The target is a ricin B lectin domain-containing protein from Rhizoctonia solani: MSISDGIYRIFNVGNEKYRLAFYDSDTVKANDSSNVKVEIKNVTSGQQIRFNDSGVNPSTSDWFGYNTNLKPNNRVIQRTNKQGLTGDNLLWAITSAGPEQYSIKVWNGDAAWTLPSNPGNPTDINLEPSGGKPEQLWKIEKA

The starting design is a 63-residue minibinder: NPSDKEFTPEQQRQFDALEAQLFEAQKLRDKNEGNEVLAAFFSAQAEMLKAKQETLAKIRDAQ

Predicted complex (target, then binder):
């Protein structure tokens, strides 16, 4: 079942203390403290995700993305306009894995949002091959 | 490493309010990147708000 457009909070299932966090960084972080809100929007092919704490439109936040031109290309990026990311590189495939539980993958690939094993605080969110493990499952709940 | 303590509901509300203010301060810094004085002002506000969040987390960890 596809997720509806809306404003959400995102928590890691494999390590329930971790949730999405906003930092002054090129990459999206997770930490043990934040309750930031993201906007999720369905588009013709997949979903777009960005920070949108108030839900007030228009948001000035960049859509999250991934950069296939960098090697290794293994992190979720928040400053995507500055990197010139467009098109599919701003698209995700959010797939249900149970009530309020989801996998979040790059649109045209197998790389999934993954909380690292033994994460720092805060930590980047890695893009790793999908294996269905709990660190690759996210609770996405209406804010 | 993550804390083994939880914020109280009031501490969480305070943390969240600081986070919203931090988010806005950084937006205002970025909007004013061509005005060195204003950008520095909002950057300092963001640093202060982050420091307050860190203090609140230390209070949580000491309880």
């Amino acid at each position: 079942m596809s997720i509806s457009d809306g404003i959400y909070r995102i928590f890691n299932v494999g390590n329930e203390k971790y949730r999405l966090a906003f930092y002054d960084s090129d990459t999206v972080k997770a930490n043990d403290s934040s309750n930031v809100k993201v906007e999720i929007k369905n588009v013709t092919s997949g979903q777009q995700i960005r920070f949108n704490d108030s839900g007030v439109n228009p948001s000035t936040s960049d859509w999250f993305g991934y950069n296939t031109n960098l090697k290794p290309n293994n992190r979720v990026i928040q400053r995507t306009n500055k990197q010139g990311l467009t098109g599919d590189n701003l698209l995700w495939a959010i797939t249900s894995a149970g009530p309020e539980q989801y996998s979040i993958k790059v649109w045209n690939g197998d790389a999934a949002w993954t909380l690292p094993s033994n994460p720092g605080n805060p930590t980047d969110i890695n893009l790793e091959p999908s294996g269905g493990k709990p660190e690759q499952l996210w609770k996405i709940e209406k804010a | 490493n993550p804390s083994d303590k939880e914020f109280t509901p009031e501490q969480q509300r305070q943390f969240d309010a600081l986070e919203a203010q931090l988010f806005e301060a950084q937006k205002l810094r970025d909007k004013n990147e061509g005005n060195e004085v204003l950008a520095a002002f909002f950057s300092a506000q963001a640093e202060m708000l982050k420091a307050k969040q860190e203090t609140l987390a230390k209070i949580r960890d000491a309880q």

The site consists mostly of target loops, including Lys17 and Tyr18, the stretch from Phe22 to Asp24, and a polar run from Asp32 to Asn35. Target strands add Val36 and Phe51. The binder meets this surface with its N-terminal loop and two helices. All structures and binding effects here are computed, not measured, with outcomes judged by a model's score for the interface. Each step modifies the current lead, initially the starting design.

What does p.Phe15Leu do in the binder's first helix?

Result: Predicted binding is greatly reduced. Phe15 rests against target Ser33 and Ser34, whereas the leucine variant cannot be placed reliably. The broad ring may cover this loop in a way that a smaller, branched side chain cannot.

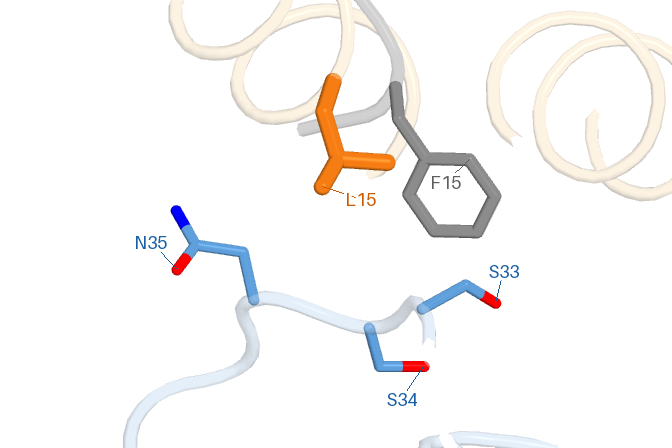
Close-up of p.Phe15Leu, with the old side chain gray, the new one orange, and target Ser33, Ser34 and Asn35 blue. Throughout, dashed lines are the polar contacts of just the one model drawn; the text follows the consensus of the predictions, so the two can differ.

How does p.Gln12Asn, in the same helix, fare?

Result: It is expected to hurt badly. Gln12 hydrogen-bonds to the backbone of target Ser33, and with asparagine the binding mode is uncertain. The amide remains, but on a side chain one carbon shorter it probably falls out of reach.

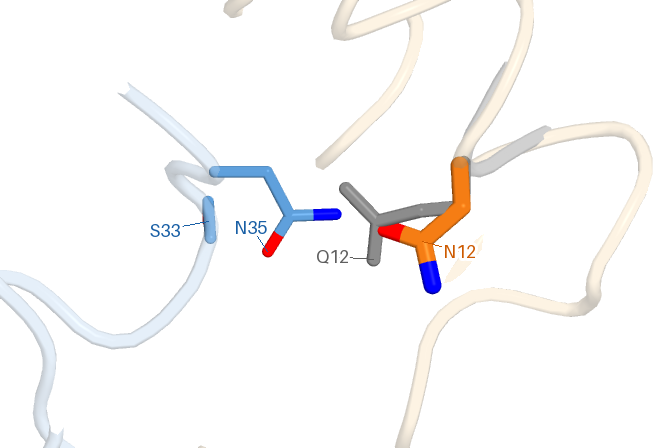
The p.Gln12Asn variant overlaid on the lead's pose, beside target Ser33 and Asn35.

What follows from p.Ser3Lys in the binder's N-terminal loop?

Result: Predicted affinity is far lower. Ser3 makes backbone hydrogen bonds with target Lys17 and Asp32, and no dependable complex emerges with lysine. Backbone contacts alone do not explain this, though a long side chain might disturb the loop's fit.

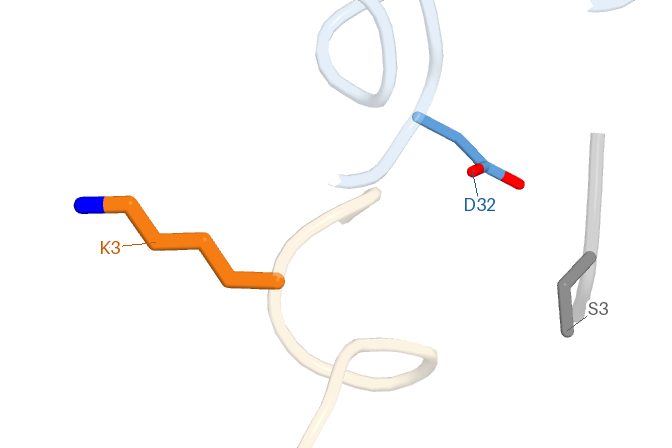
The p.Ser3Lys variant overlaid near target Asp32.

What happens with p.Asp16Pro + p.Phe23Glu, both in the first helix?

Result: The pair is predicted to be very harmful, leaving the binder's position unresolved. In the lead, Asp16 hydrogen-bonds to target Asn35, and Phe23 nestles against target Phe22, Phe51 and Asp53. Proline could distort the helix, and glutamate brings negative charge to an aromatic patch with an acidic edge. The two effects cannot be separated here.

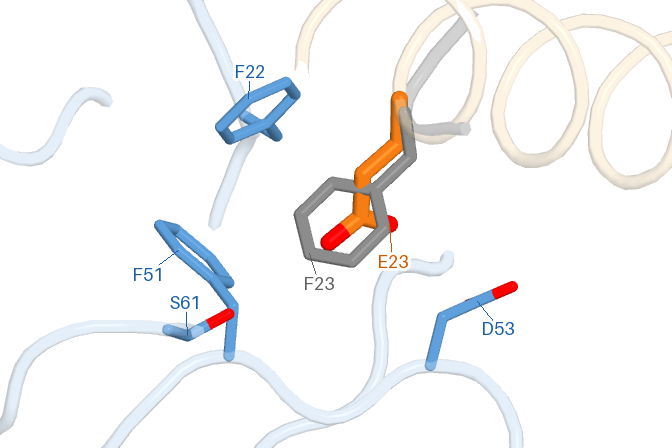
The p.Phe23Glu substitution overlaid among target Phe22, Phe51, Asp53 and Ser61.

What is the effect of p.Glu19His, midway along that helix?

Result: The variant is far inferior by the score. Glu19 hydrogen-bonds to target Ser34 and the Asn35 backbone, and also touches target Val36. Histidine yields no trustworthy arrangement, perhaps because its ring cannot reproduce the carboxylate's reach and geometry.

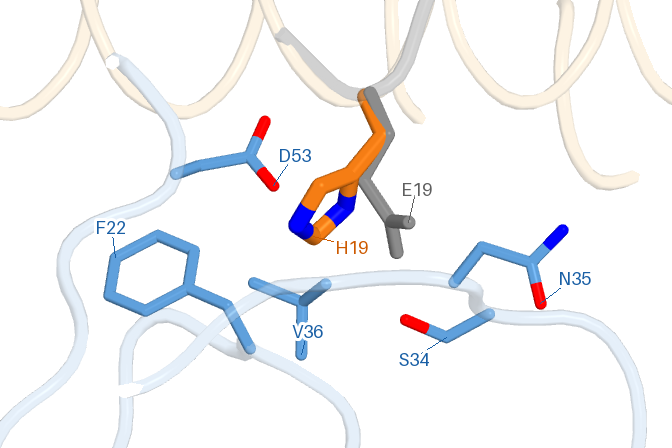
Close-up of p.Glu19His with target Phe22, Ser34, Asn35, Val36 and Asp53.

How does the design respond to p.Pro2Glu, near its N-terminus?

Result: Predicted binding is sharply reduced. Pro2 lies against target Lys17 and Tyr18, while the glutamate variant finds no settled placement. A long, charged side chain may suit this spot less than a compact, nonpolar one.

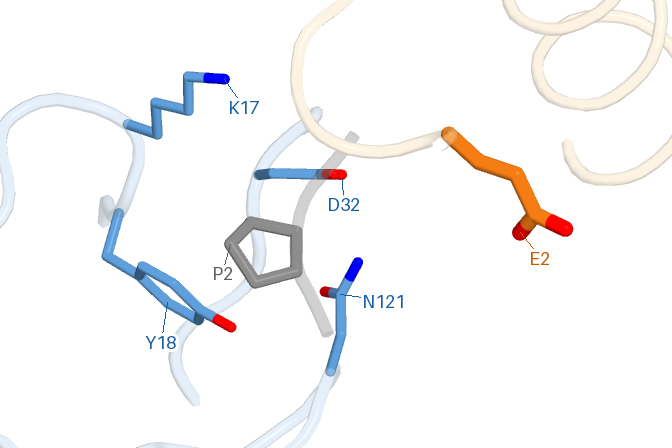
The p.Pro2Glu variant overlaid near target Lys17, Tyr18, Asp32 and Asn121.

What does p.Gln26Phe do, farther along the first helix?

Result: Predicted binding is essentially unchanged, and the current lead stays. Both side chains contact target Phe22 and Asp24, so the aromatic ring brings no new partner and no evident advantage.

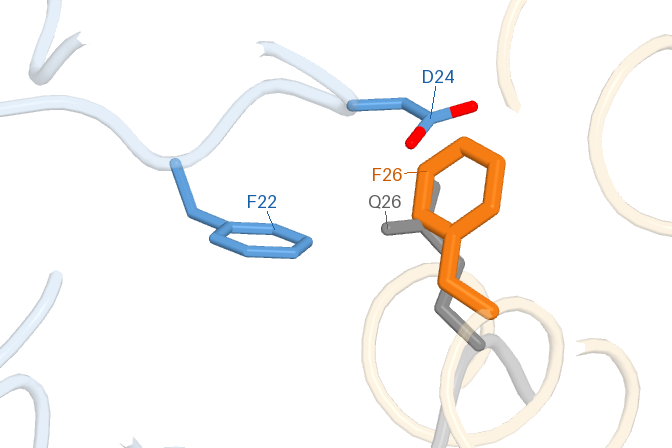
Close-up of p.Gln26Phe with target Phe22 and Asp24.

What comes of p.Asp16Leu?

Result: It is expected to hurt severely. Asp16 both touches and hydrogen-bonds to target Asn35. Leucine has a similar branched shape but gives no reliable complex, which suggests that the polar end matters.

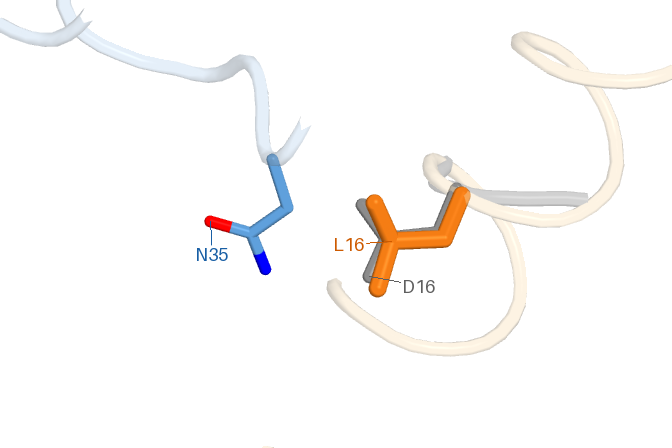
The p.Asp16Leu variant overlaid beside target Asn35.

How does p.Glu19Met compare with the current lead?

Result: Predicted affinity is much lower, and the binder's placement is uncertain. Methionine could in principle still touch target Val36, but it cannot replace glutamate's hydrogen bonds to target Ser34 and Asn35. Together with the histidine result, this points to a role for the carboxylate itself.

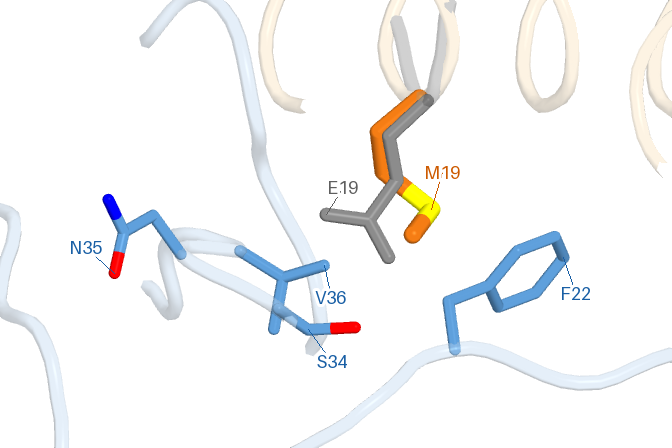
The p.Glu19Met variant overlaid among target Phe22, Ser34, Asn35 and Val36.

What happens with p.Asp16Glu?

Result: The variant is inferior by the score. Glu16 keeps the hydrogen bond and packing with target Asn35, and binder Pro2 gains contact with target Asp32. However, binder Gln12 loses its bond to the target Ser33 backbone, and binder Glu19 parts from target Val36. The extra carbon seems to preserve the local bond at its neighbours' expense.

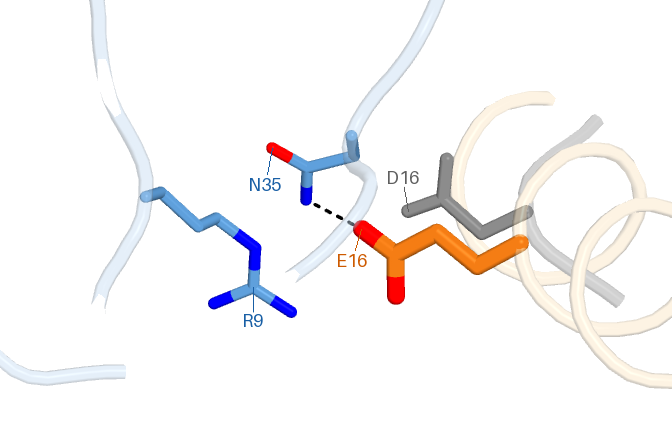
Close-up of p.Asp16Glu with target Arg9 and Asn35.

What follows from p.Pro2Ala?

Result: Predicted binding is improved, and this variant becomes the current lead. Ala2 still lies against target Lys17 and Tyr18 and adds a backbone hydrogen bond to that tyrosine. Unlike proline, alanine has a backbone NH to donate. Glutamate has one too, so staying small and uncharged probably matters as well.

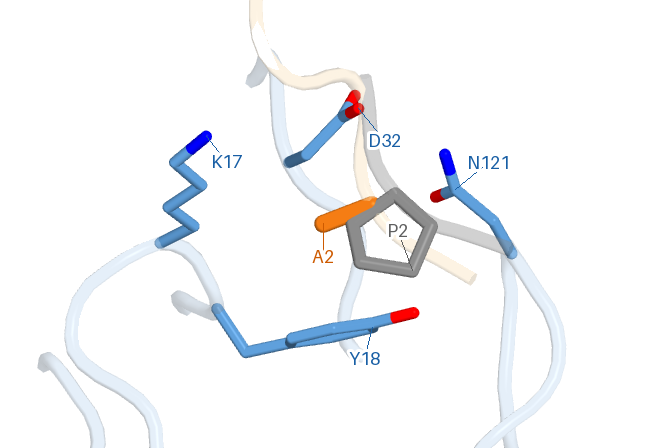
Close-up of p.Pro2Ala with target Lys17, Tyr18, Asp32 and Asn121.

How does p.Ala2Pro + p.Phe23Lys fare?

Result: The combination is predicted to be very harmful, with no dependable binding mode. In the lead, Ala2 hydrogen-bonds to target Tyr18, and Phe23 sits against target Phe22 and Phe51. Proline merely restores the starting residue, so lysine is the likelier cause of so large a drop, plausibly by putting a charge against those rings.

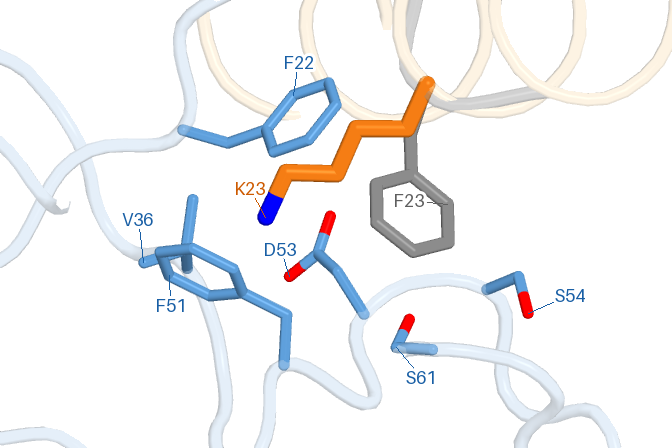
The p.Phe23Lys substitution overlaid among target Phe22, Val36, Phe51 and Asp53.

What is the effect of p.Gln12Thr + p.Arg60Tyr, one in each helix?

Result: Predicted affinity is far lower, and the complex cannot be modelled with confidence. Threonine may be too short for glutamine's bond to the target Ser33 backbone. Tyrosine lacks the charge of Arg60, which forms a salt bridge with target Asp32 and a hydrogen bond with target Ser33. Either substitution, or both, could be responsible.

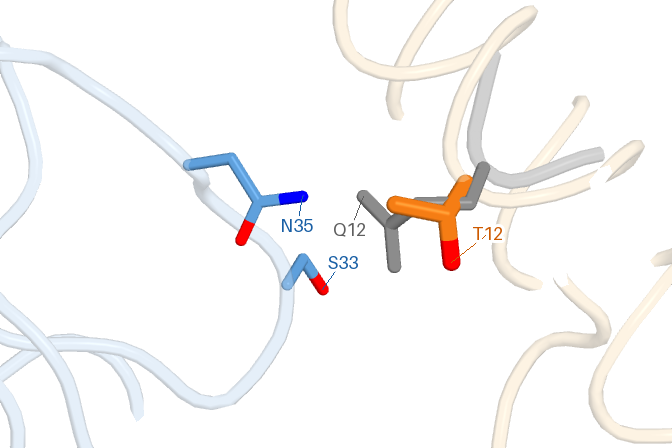
The p.Gln12Thr substitution overlaid beside target Ser33 and Asn35.

What comes of p.Ala2Pro + p.Gln26Val?

Result: Predicted binding is greatly improved, and both substitutions pass into the current lead. Pro2 stays against target Lys17 and Tyr18 but gives up the backbone hydrogen bond. Val26 touches target Phe22 and Asp24, as glutamine did. Elsewhere, binder Glu19 gains packing against target Phe22 and a hydrogen bond to its backbone, while binder Lys27 loses a bond to target Thr60.

Because position 2 reverts, only Val26 separates this variant from the starting design, over which it is also far superior by the score. That comparison credits valine. Since phenylalanine makes little difference here, compact shape may matter more than hydrophobicity alone, perhaps letting the helix settle closer to target Phe22.

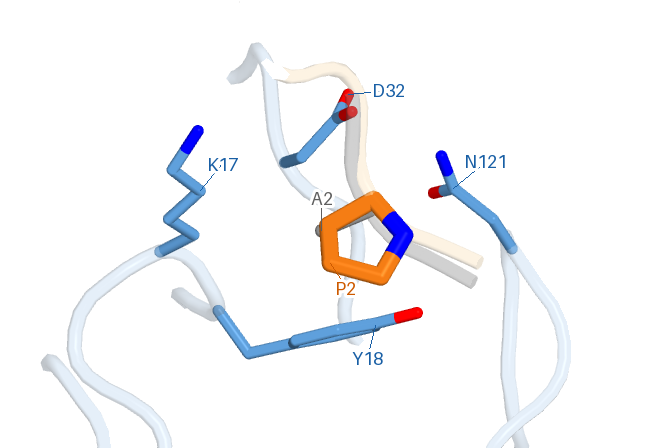
Close-up of p.Ala2Pro with target Lys17, Tyr18, Asp32 and Asn121.

What does p.Arg60Glu do, near the end of the second helix?

Result: It is expected to hurt greatly. Arg60 engages target Asp32 and Ser33, whereas the glutamate variant has no reliable placement. Reversing the charge probably turns a salt bridge into repulsion.

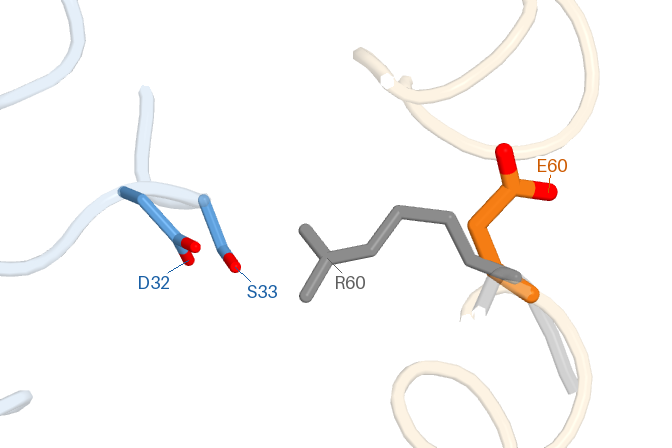
The p.Arg60Glu variant overlaid beside target Asp32 and Ser33.

How does the design respond to p.Arg60Pro?

Result: Predicted binding is much reduced. Pro60 makes no consistent contact, so the links from this position to target Asp32 and Ser33 disappear. Binder Pro2 also loses contact with target Lys17, and binder Ser3 loses its backbone bond to target Asp32. Arginine may therefore help seat the N-terminal loop, though proline could also disturb the helix.

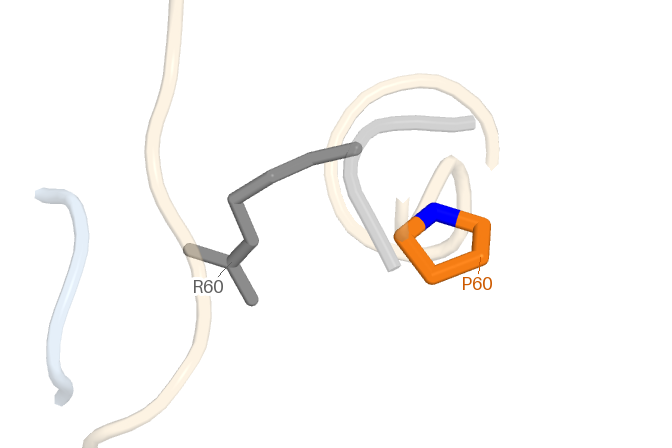
Close-up of p.Arg60Pro, with the earlier binder laid onto the variant's pose.

The best design overall comes from the p.Ala2Pro + p.Gln26Val step and differs from the start only by p.Gln26Val: NPSDKEFTPEQQRQFDALEAQLFEAVKLRDKNEGNEVLAAFFSAQAEMLKAKQETLAKIRDAQ

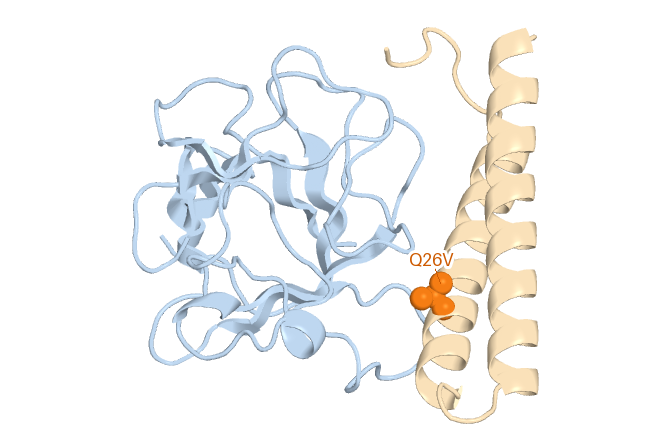
The whole final complex, with the target pale blue, the binder pale orange and the p.Gln26Val side chain as orange spheres.

What does this target want from a binder?

The predictions favor a closely matched polar face along the target loop from Asp32 to Asn35. On the binder, that means glutamine's reach at position 12, the shorter acid aspartate at 16, glutamate at 19 and positively charged arginine at 60, with the ring of Phe15 covering the target's serines.

Around target Phe22, they favor compact valine at binder position 26 and an aromatic ring at 23, although Phe23 is only ever changed alongside another residue. In the best design, binder Leu22 also touches this patch, and binder Glu24, Arg29 and Lys50 meet target Ser54, Asp24 and Tyr23 respectively, but no step tests these contacts. The binder's N-terminal loop does best with small residues: serine at 3 and alanine or proline at 2. Alanine is preferred alongside Gln26 and is untested with Val26.

The predictions argue against changing the length of the hydrogen-bonding side chains at 12 and 16, replacing the acids at 16 and 19 with nonpolar residues, placing long charged side chains at 2, 3 or probably 23, and giving up the arginine that pairs with target Asp32.